# Mutations in a minibinder against an HTH hxlR-type domain-containing protein

The target is an HTH hxlR-type domain-containing protein from Actinomycetes.

Target sequence: MTEAVSTAVDEDDCHRILRAIAIIGIRWTGPILLAGARGARRFKEYRALVPGISDPQLTLRLKQLQERGLIARTVVPSTPVRITYALTPDGEELIAALQPLADWSGRNLRHRNA

Starting binder sequence: SAFWTAVVLFMFPLLLKLLRQAKRKGNKKLAREIKQSIRDLADQQGPEQRGIAQAALAAVKEIDAASGDDDND

The two are predicted to dock like this:
Amino acid sequence: MTEAVSTAVDEDDCHRILRAIAIIGIRWTGPILLAGARGARRFKEYRALVPGISDPQLTLRLKQLQERGLIARTVVPSTPVRITYALTPDGEELIAALQPLADWSGRNLRHRNA
Amino acid sequence: SAFWTAVVLFMFPLLLKLLRQAKRKGNKKLAREIKQSIRDLADQQGPEQRGIAQAALAAVKEIDAASGDDDND
Repeated sequence: MTEAVSTAVDEDDCHRILRAIAIIGIRWTGPILLAGARGARRFKEYRALVPGISDPQLTLRLKQLQERGLIARTVVPSTPVRITYALTPDGEELIAALQPLADWSGRNLRHRNA
Repeated sequence: SAFWTAVVLFMFPLLLKLLRQAKRKGNKKLAREIKQSIRDLADQQGPEQRGIAQAALAAVKEIDAASGDDDND
């Protein structure tokens, strides 16, 4: 048995973790980013890929993600006007970082039940 | 969604571990910040993660009671 290695996360790393969790932990944020990564662009496409979300909640979350620089809202000047929501490079980076975590969690939780 | 549930099942234990670490080091400011993050995260969860969120809130209260952390000197 190895002696416990210091697992002290320094305060700056802790604050980075807290900031990331504050973003991804807001309800619907993860599913919305995943929908964008899977190609959702128009409001109705996000709604279809995020079951259970209401229109006011989807509106609020898209606005918040836009304000955080994770989604870009684009107005296409056409008749009728079209509005799209696409992940920014930062948004794509964030959702890609969550995949290994989800894989690890699934493996470790299954081992706990065995 | 299974993906989101897996992320939440990881995030709460991580935050609780960080809280215990901050209290062990006597970092009261960081401990308060971590507790607020746990509360905020719990308040944002839907019905599927309610049990996980409630367990995390209960754990915060147990950690506070054990340490007497209600003093914010």

All structures and effects on binding are computed, and none is measured by experiment.

## Threonine in place of Trp4, isoleucine in place of Leu18

The binder's first helix receives threonine in place of Trp4 and isoleucine in place of Leu18, and predicted binding declines. Trp4 originally lies against target Ile24, Gly25, Gly30 and Pro31, and Leu18 against target Val9, Cys14 and Ile17. The variant cannot be placed reliably, so its contacts are unknown. Both replacements are β-branched and may suit a helix less well. The starting design remains the current lead.

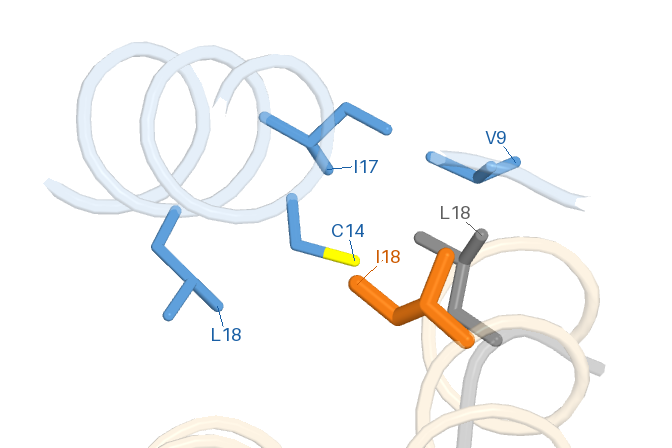
Isoleucine (orange, new) in place of binder Leu18 (gray, old), with target Val9, Cys14, Ile17 and Leu18 in blue. Here and below, any dashes link polar atoms that lie close in one sampled model; the text follows the consensus of the predictions, so the two can differ.

## Tryptophan in place of Phe3, leucine in place of Gly46

With tryptophan in place of Phe3 and leucine in place of Gly46, predicted binding goes up. Phe3 contacts target Leu98, Gln99 and Ala102; the larger ring also reaches Gly30, Leu34 and Ile95 and hydrogen-bonds to Gln99. In the binder's loop, leucine meets target Arg27 and Trp28, where glycine has no lasting contact. Either gain in buried surface could be responsible. Both mutations enter the current lead.

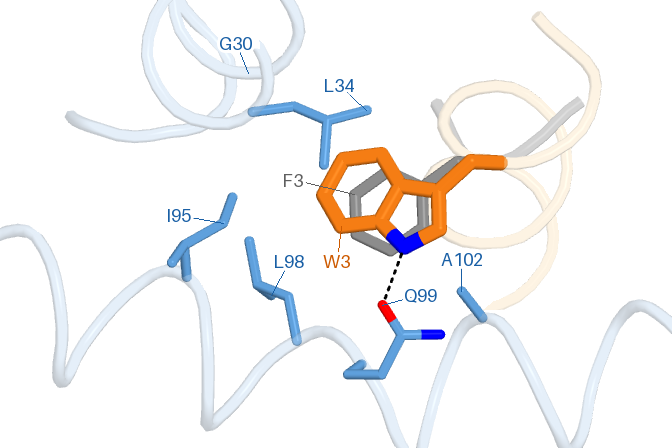
Tryptophan in place of Phe3, with target Gly30, Leu34, Ile95, Leu98, Gln99 and Ala102.

## Tryptophan in place of Val7, histidine in place of Asn27

The predicted effect of tryptophan in place of Val7 and histidine in place of Asn27 is a large reduction in binding. Val7 only grazes target Leu98 and Ala102, while Asn27 hydrogen-bonds to target Glu11. No dependable binding geometry emerges for the variant. Crowding by tryptophan is a plausible cause, but its effect cannot be separated from that of histidine. Neither is kept.

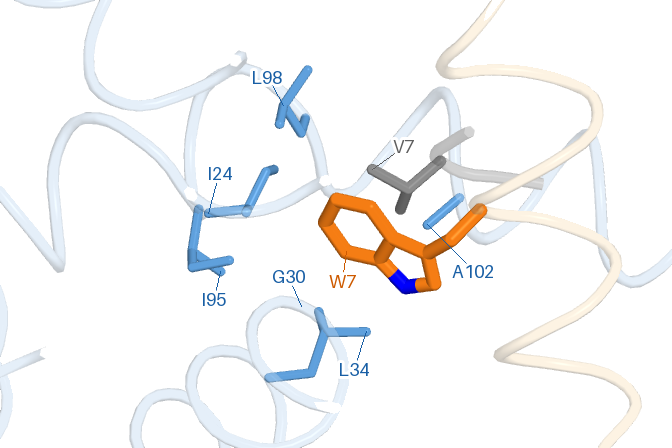
Tryptophan in place of Val7, near target Ile24, Gly30, Leu34, Ile95, Leu98 and Ala102.

## Isoleucine in place of Asn27, lysine in place of Glu33, tryptophan in place of Leu46

In terms of predicted binding, isoleucine in place of Asn27, lysine in place of Glu33 and tryptophan in place of Leu46 together are a setback. The hydrogen bonds from Asn27 to target Glu11 and from Glu33 to target His15 give way to simple contact, marginal for isoleucine. Tryptophan keeps target Arg27 but trades Trp28 for Pro31. Binder Trp3 also loses target Ile95, and binder Leu41 loses target Ile21. Any of these losses may contribute, and the current lead stands.

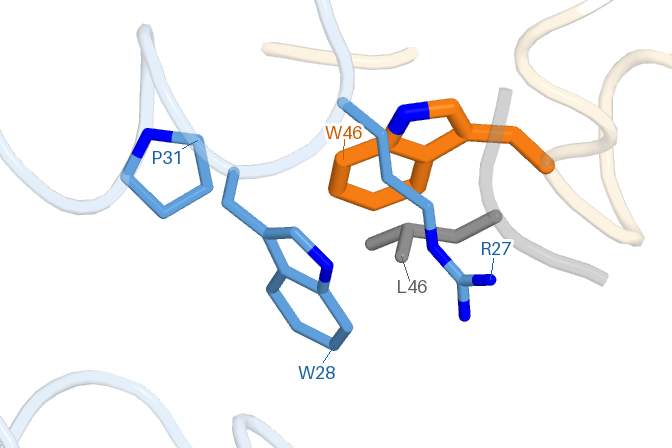
Tryptophan in place of Leu46, with target Arg27, Trp28 and Pro31.

## Glutamate in place of Pro13

Glutamate in place of Pro13 raises predicted affinity by a large margin. Proline makes no persistent target contact, whereas glutamate rests against target Leu109. Binder Phe10 also gains contact with target Trp104, and binder Leu14 with target Ile17. Proline lacks the amide hydrogen needed for helical hydrogen bonding, so its removal probably lets the first helix seat more evenly. This variant becomes the current lead.

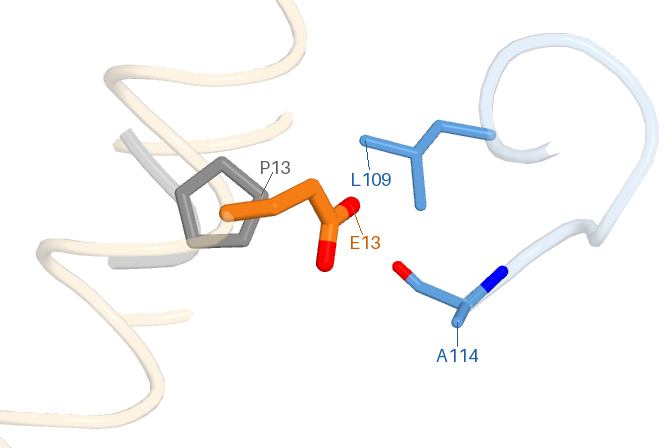
Glutamate in place of Pro13, with target Leu109 and Ala114.

## Isoleucine in place of Ser37

Isoleucine in place of Ser37, in the binder's second helix, greatly weakens predicted binding. Isoleucine packs against target Leu18, which serine only brushes, and binder Met11 gains target Gly25. However, binder Leu30, Ile34 and Gln44 lose contact with target Glu11, Cys14 and Ile26, respectively. The bulkier side chain appears to wedge the helix away from the target. Serine is retained.

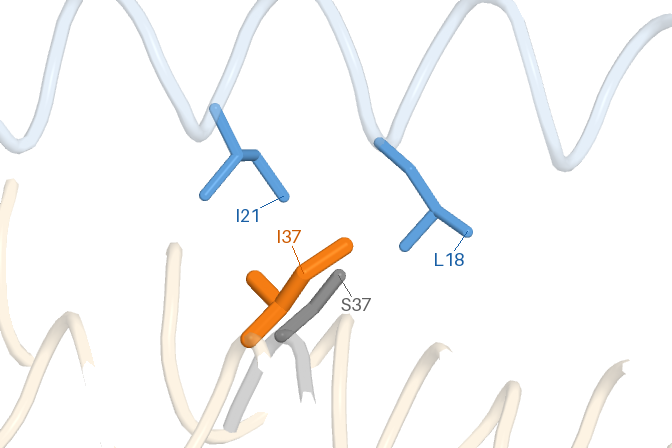
Isoleucine in place of Ser37, with target Leu18 and Ile21.

## Tryptophan in place of Phe10, isoleucine in place of Leu41

This step introduces tryptophan in place of Phe10 and isoleucine in place of Leu41, and the predicted outcome is a decline. Tryptophan keeps target Leu101 and Trp104 but loses Leu109, while isoleucine meets target Ile21 and Gly25 as leucine does. Binder Met11 and Leu14 gain target Gly25 and Ile21, respectively. These mixed shifts do not clearly explain the result. The current lead is unchanged.

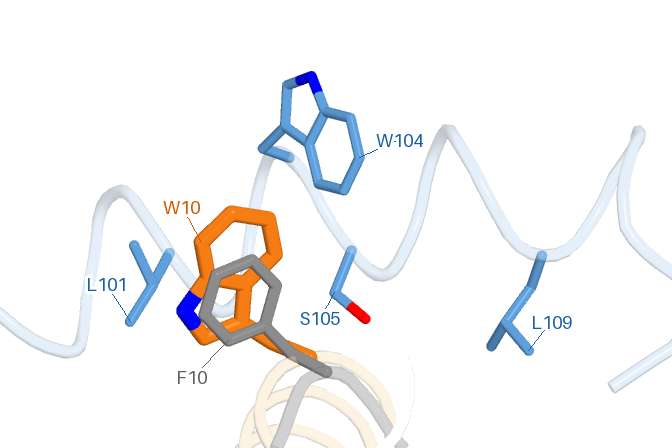
Tryptophan in place of Phe10, with target Leu101, Trp104, Ser105 and Leu109.

## Alanine in place of Trp4

With alanine in place of Trp4, predicted binding goes down. Tryptophan covers target Ile24, Gly30 and Pro31, and alanine holds none of them. Binder Glu13 also loses target Leu109, although binder Met11 gains target Gly25. This single mutation suggests that a broad ring is valuable over the shallow surface formed by glycine and proline. Trp4 stays.

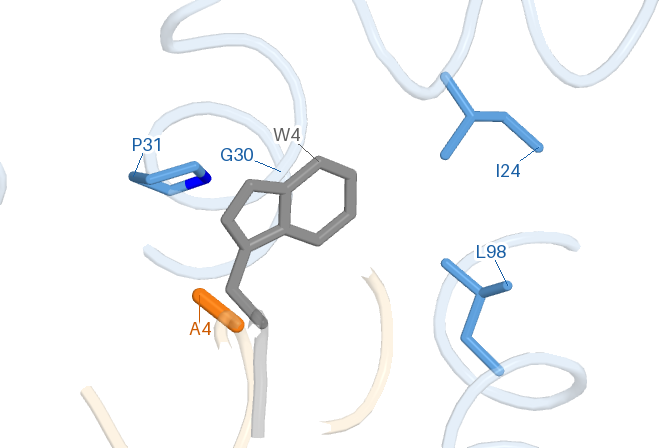
Alanine in place of Trp4, with target Ile24, Gly30, Pro31 and Leu98.

## Methionine in place of Leu46

With methionine in place of Leu46, computed target engagement is comparable to that of the current lead. Both side chains lie against target Arg27 and Trp28. A flexible nonpolar chain of similar size seems to cover this patch equally well. Leucine is kept.

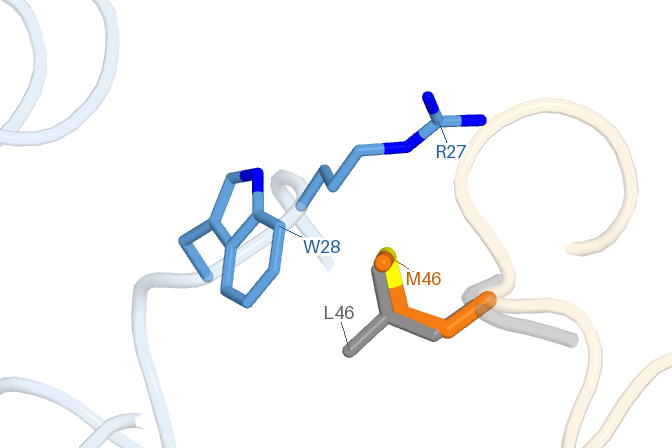
Methionine in place of Leu46, with target Arg27 and Trp28.

## Methionine in place of Leu18

For predicted binding, methionine in place of binder Leu18 is neither a gain nor a loss. It preserves contact with target Cys14 and Ile17 and exchanges target Val9 for target Leu18, while binder Ile34 loses Cys14. The hydrophobic packing appears to be redistributed without net benefit, and the mutation is not adopted.

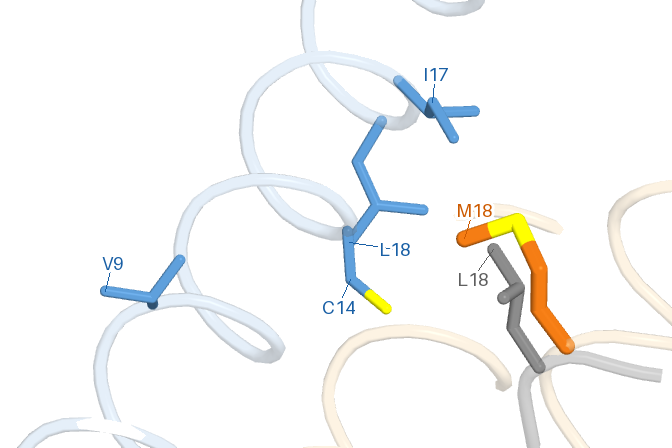
Methionine in place of binder Leu18, with target Val9, Cys14, Ile17 and Leu18.

## Glycine in place of Ala6

Glycine in place of Ala6 keeps predicted affinity about the same. Contact with target Ala102 disappears, as does that between binder Glu13 and target Leu109, but the backbone hydrogen bond to target Ser105 survives. The methyl group thus seems dispensable. The result also hints that the earlier gain from Glu13 owes more to removing proline than to touching Leu109. Alanine remains.

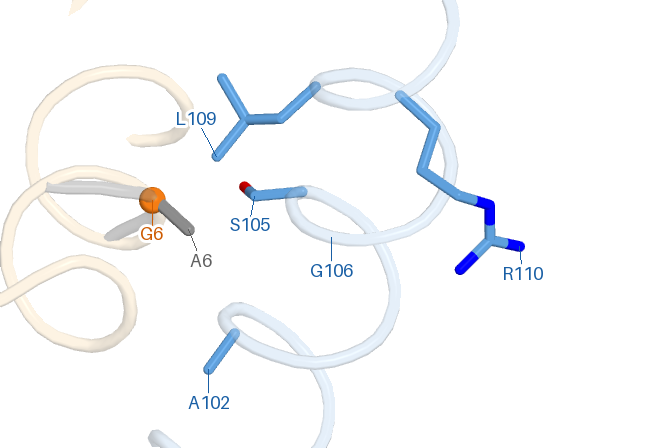
Glycine in place of Ala6, with target Ala102, Ser105, Gly106, Leu109 and Arg110.

## Phenylalanine in place of Trp4, aspartate in place of Glu33

Phenylalanine in place of Trp4, combined with aspartate in place of Glu33, weakens predicted binding. The smaller ring retains target Gly30 and Pro31 but misses Ile24. Aspartate loses the hydrogen bond to target His15 and only skims that residue and target Leu18. Both side chains may be too short, though their shares of the decline are unresolved. Neither is carried forward.

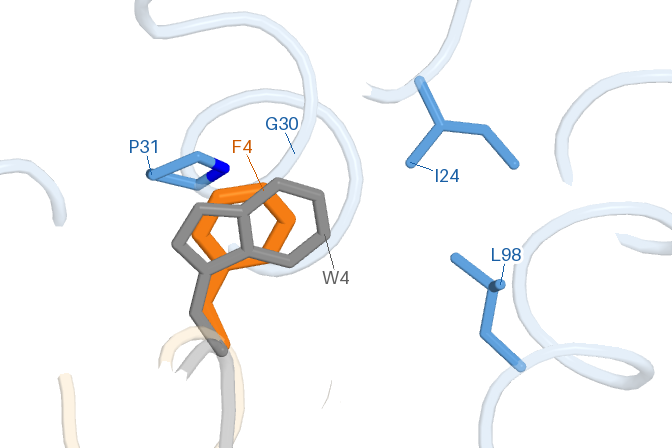
Phenylalanine in place of Trp4, with target Ile24, Gly30, Pro31 and Leu98.

## Phenylalanine in place of Leu18

The binder next receives phenylalanine in place of Leu18, with essentially no change in predicted binding. The ring contacts target Cys14 and Ile17 but gives up Val9. As with methionine, the shared nonpolar contacts appear sufficient. The current lead keeps leucine.

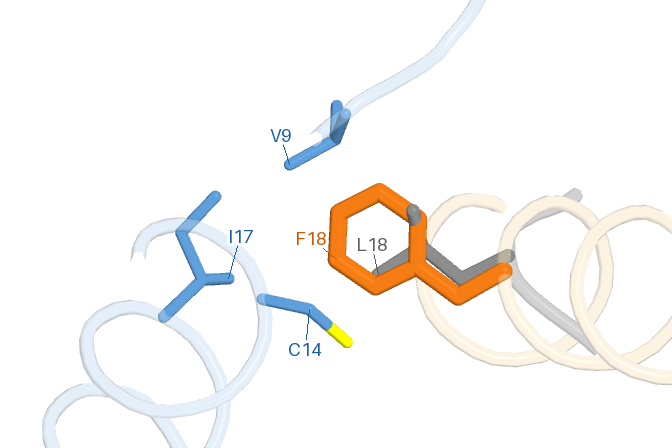
Phenylalanine in place of binder Leu18, with target Val9, Cys14 and Ile17.

## Phenylalanine in place of Trp3, methionine in place of Leu30

With phenylalanine in place of Trp3 and methionine in place of Leu30, predicted binding holds steady. Phenylalanine gives up target Gly30 and Ile95, keeps Leu34, Leu98 and Ala102, and packs against Gln99. Methionine reproduces leucine's contacts with target Glu11, Cys14 and His15, although binder Asn27 loses its hydrogen bond to Glu11. Tryptophan's extra reach seems unnecessary here. The current lead is retained.

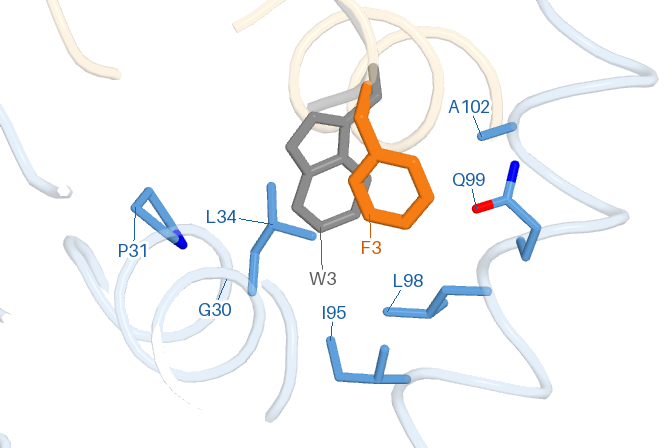
Phenylalanine in place of Trp3, with target Gly30, Pro31, Leu34, Ile95, Leu98, Gln99 and Ala102.

## Phenylalanine in place of Trp3, methionine in place of Gln45

The combination of phenylalanine in place of Trp3 and methionine in place of Gln45 gives predicted binding similar to that of the current lead. Phenylalanine makes the same contacts as in the previous step. Gln45 sits loosely by target Gly25 and Arg27, while methionine forms a backbone hydrogen bond to Arg27, a type of bond that needs no particular side chain. Neither mutation is adopted.

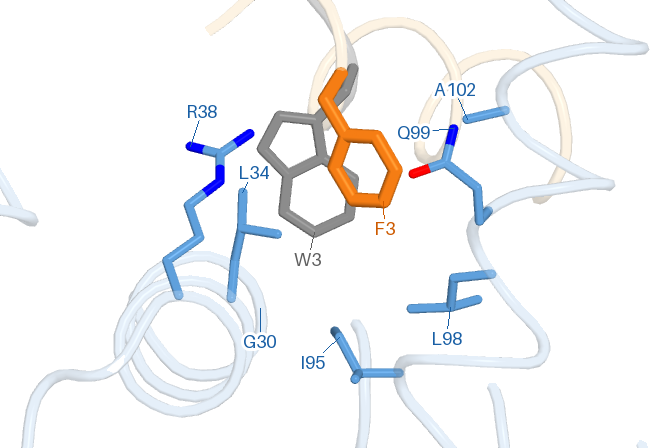
Phenylalanine in place of Trp3, with target Gly30, Leu34, Arg38, Ile95, Leu98, Gln99 and Ala102.

## Aspartate in place of Asn27, methionine in place of Leu30

Aspartate in place of Asn27 with methionine in place of Leu30 neither helps nor harms predicted binding. Aspartate replaces the hydrogen bond to target Glu11 with a nearby negative charge, which should repel it. Methionine again preserves leucine's contacts, and binder Glu13 gains a salt bridge to target Arg112 that may offset the repulsion. The current lead stays.

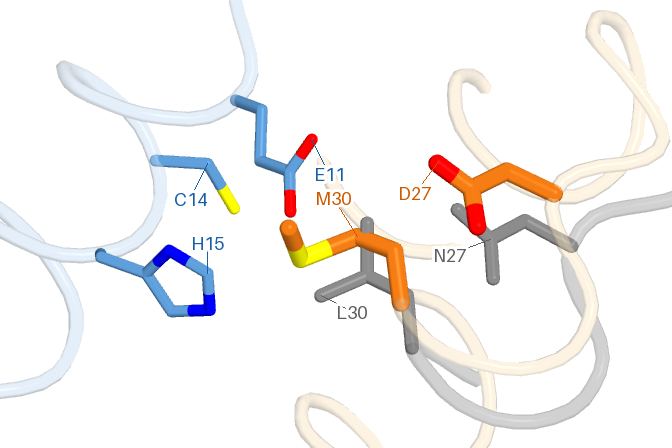
Aspartate in place of Asn27 and methionine in place of Leu30, with target Glu11, Cys14 and His15.

## Proline in place of Ala2, phenylalanine in place of Trp3 and Lys17

Proline in place of Ala2, with phenylalanine in place of both Trp3 and Lys17, raises predicted affinity. Position 2 has no stable target contact before or after. Phe3 again meets target Leu34, Leu98, Gln99 and Ala102, and Phe17 lightly touches target Val9, whereas lysine has no regular partner. These contacts do not readily explain the gain. Because Phe3 appears in two neutral variants, the other mutations are likelier contributors, perhaps because proline suits the start of a helix or Phe17 adds nonpolar surface. All three are kept.

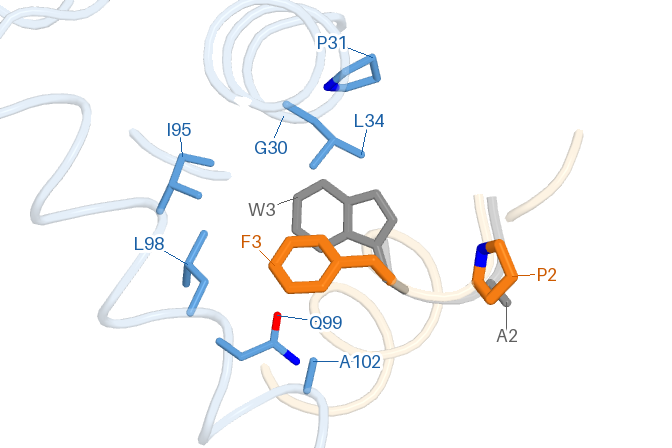
Proline in place of Ala2 and phenylalanine in place of Trp3, with target Gly30, Pro31, Leu34, Ile95, Leu98, Gln99 and Ala102.

## The resulting design

The best design overall carries Pro2, Glu13, Phe17 and Leu46, with position 3 restored to its original phenylalanine. Its interface is modelled with confidence, and its predicted binding is far better than that of the starting design.

Final binder sequence: SPFWTAVVLFMFELLLFLLRQAKRKGNKKLAREIKQSIRDLADQQLPEQRGIAQAALAAVKEIDAASGDDDND

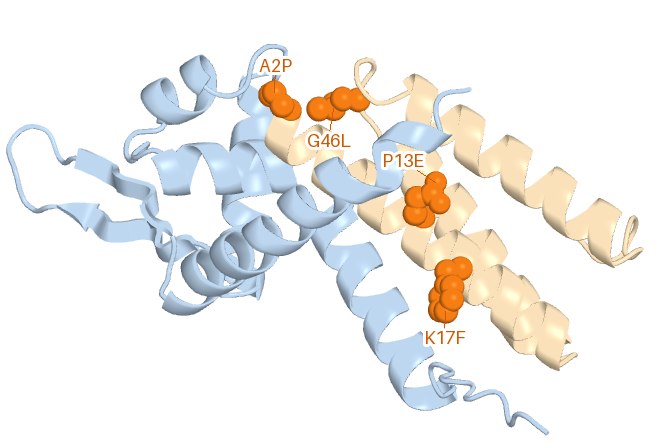
The whole final complex, with the target in pale blue, the binder in pale orange and side chains that differ from the start as orange spheres.

## What the target wants from a binder

The predictions favor a first helix with no internal proline and a largely hydrophobic face. Binder position 3 takes phenylalanine or tryptophan against target Leu34, Leu98 and Ala102. Position 4 does best with tryptophan over target Ile24, Gly30 and Pro31. Binder Phe10 covers target Leu101 and Trp104, while binder Met11 and Leu15 meet target Ile21. Position 18 accepts leucine, methionine or phenylalanine against target Cys14 and Ile17.

Further along the binder, the predictions favor a small Ser37, which appears to leave room for Leu30, Ile34 and Leu41 to reach the target. Glu33 supplies a hydrogen bond to target His15, and both variants that replace it fare worse, though each carries other mutations. The bond from binder Asn27 to target Glu11 seems less essential. Loop position 46 suits leucine or methionine against target Arg27 and Trp28.

The clearest features to avoid, according to the predictions, are proline at position 13, isoleucine at position 37 and a small side chain at position 4. Tryptophan at positions 7, 10 and 46 is also suspect, although each is tested only alongside other mutations.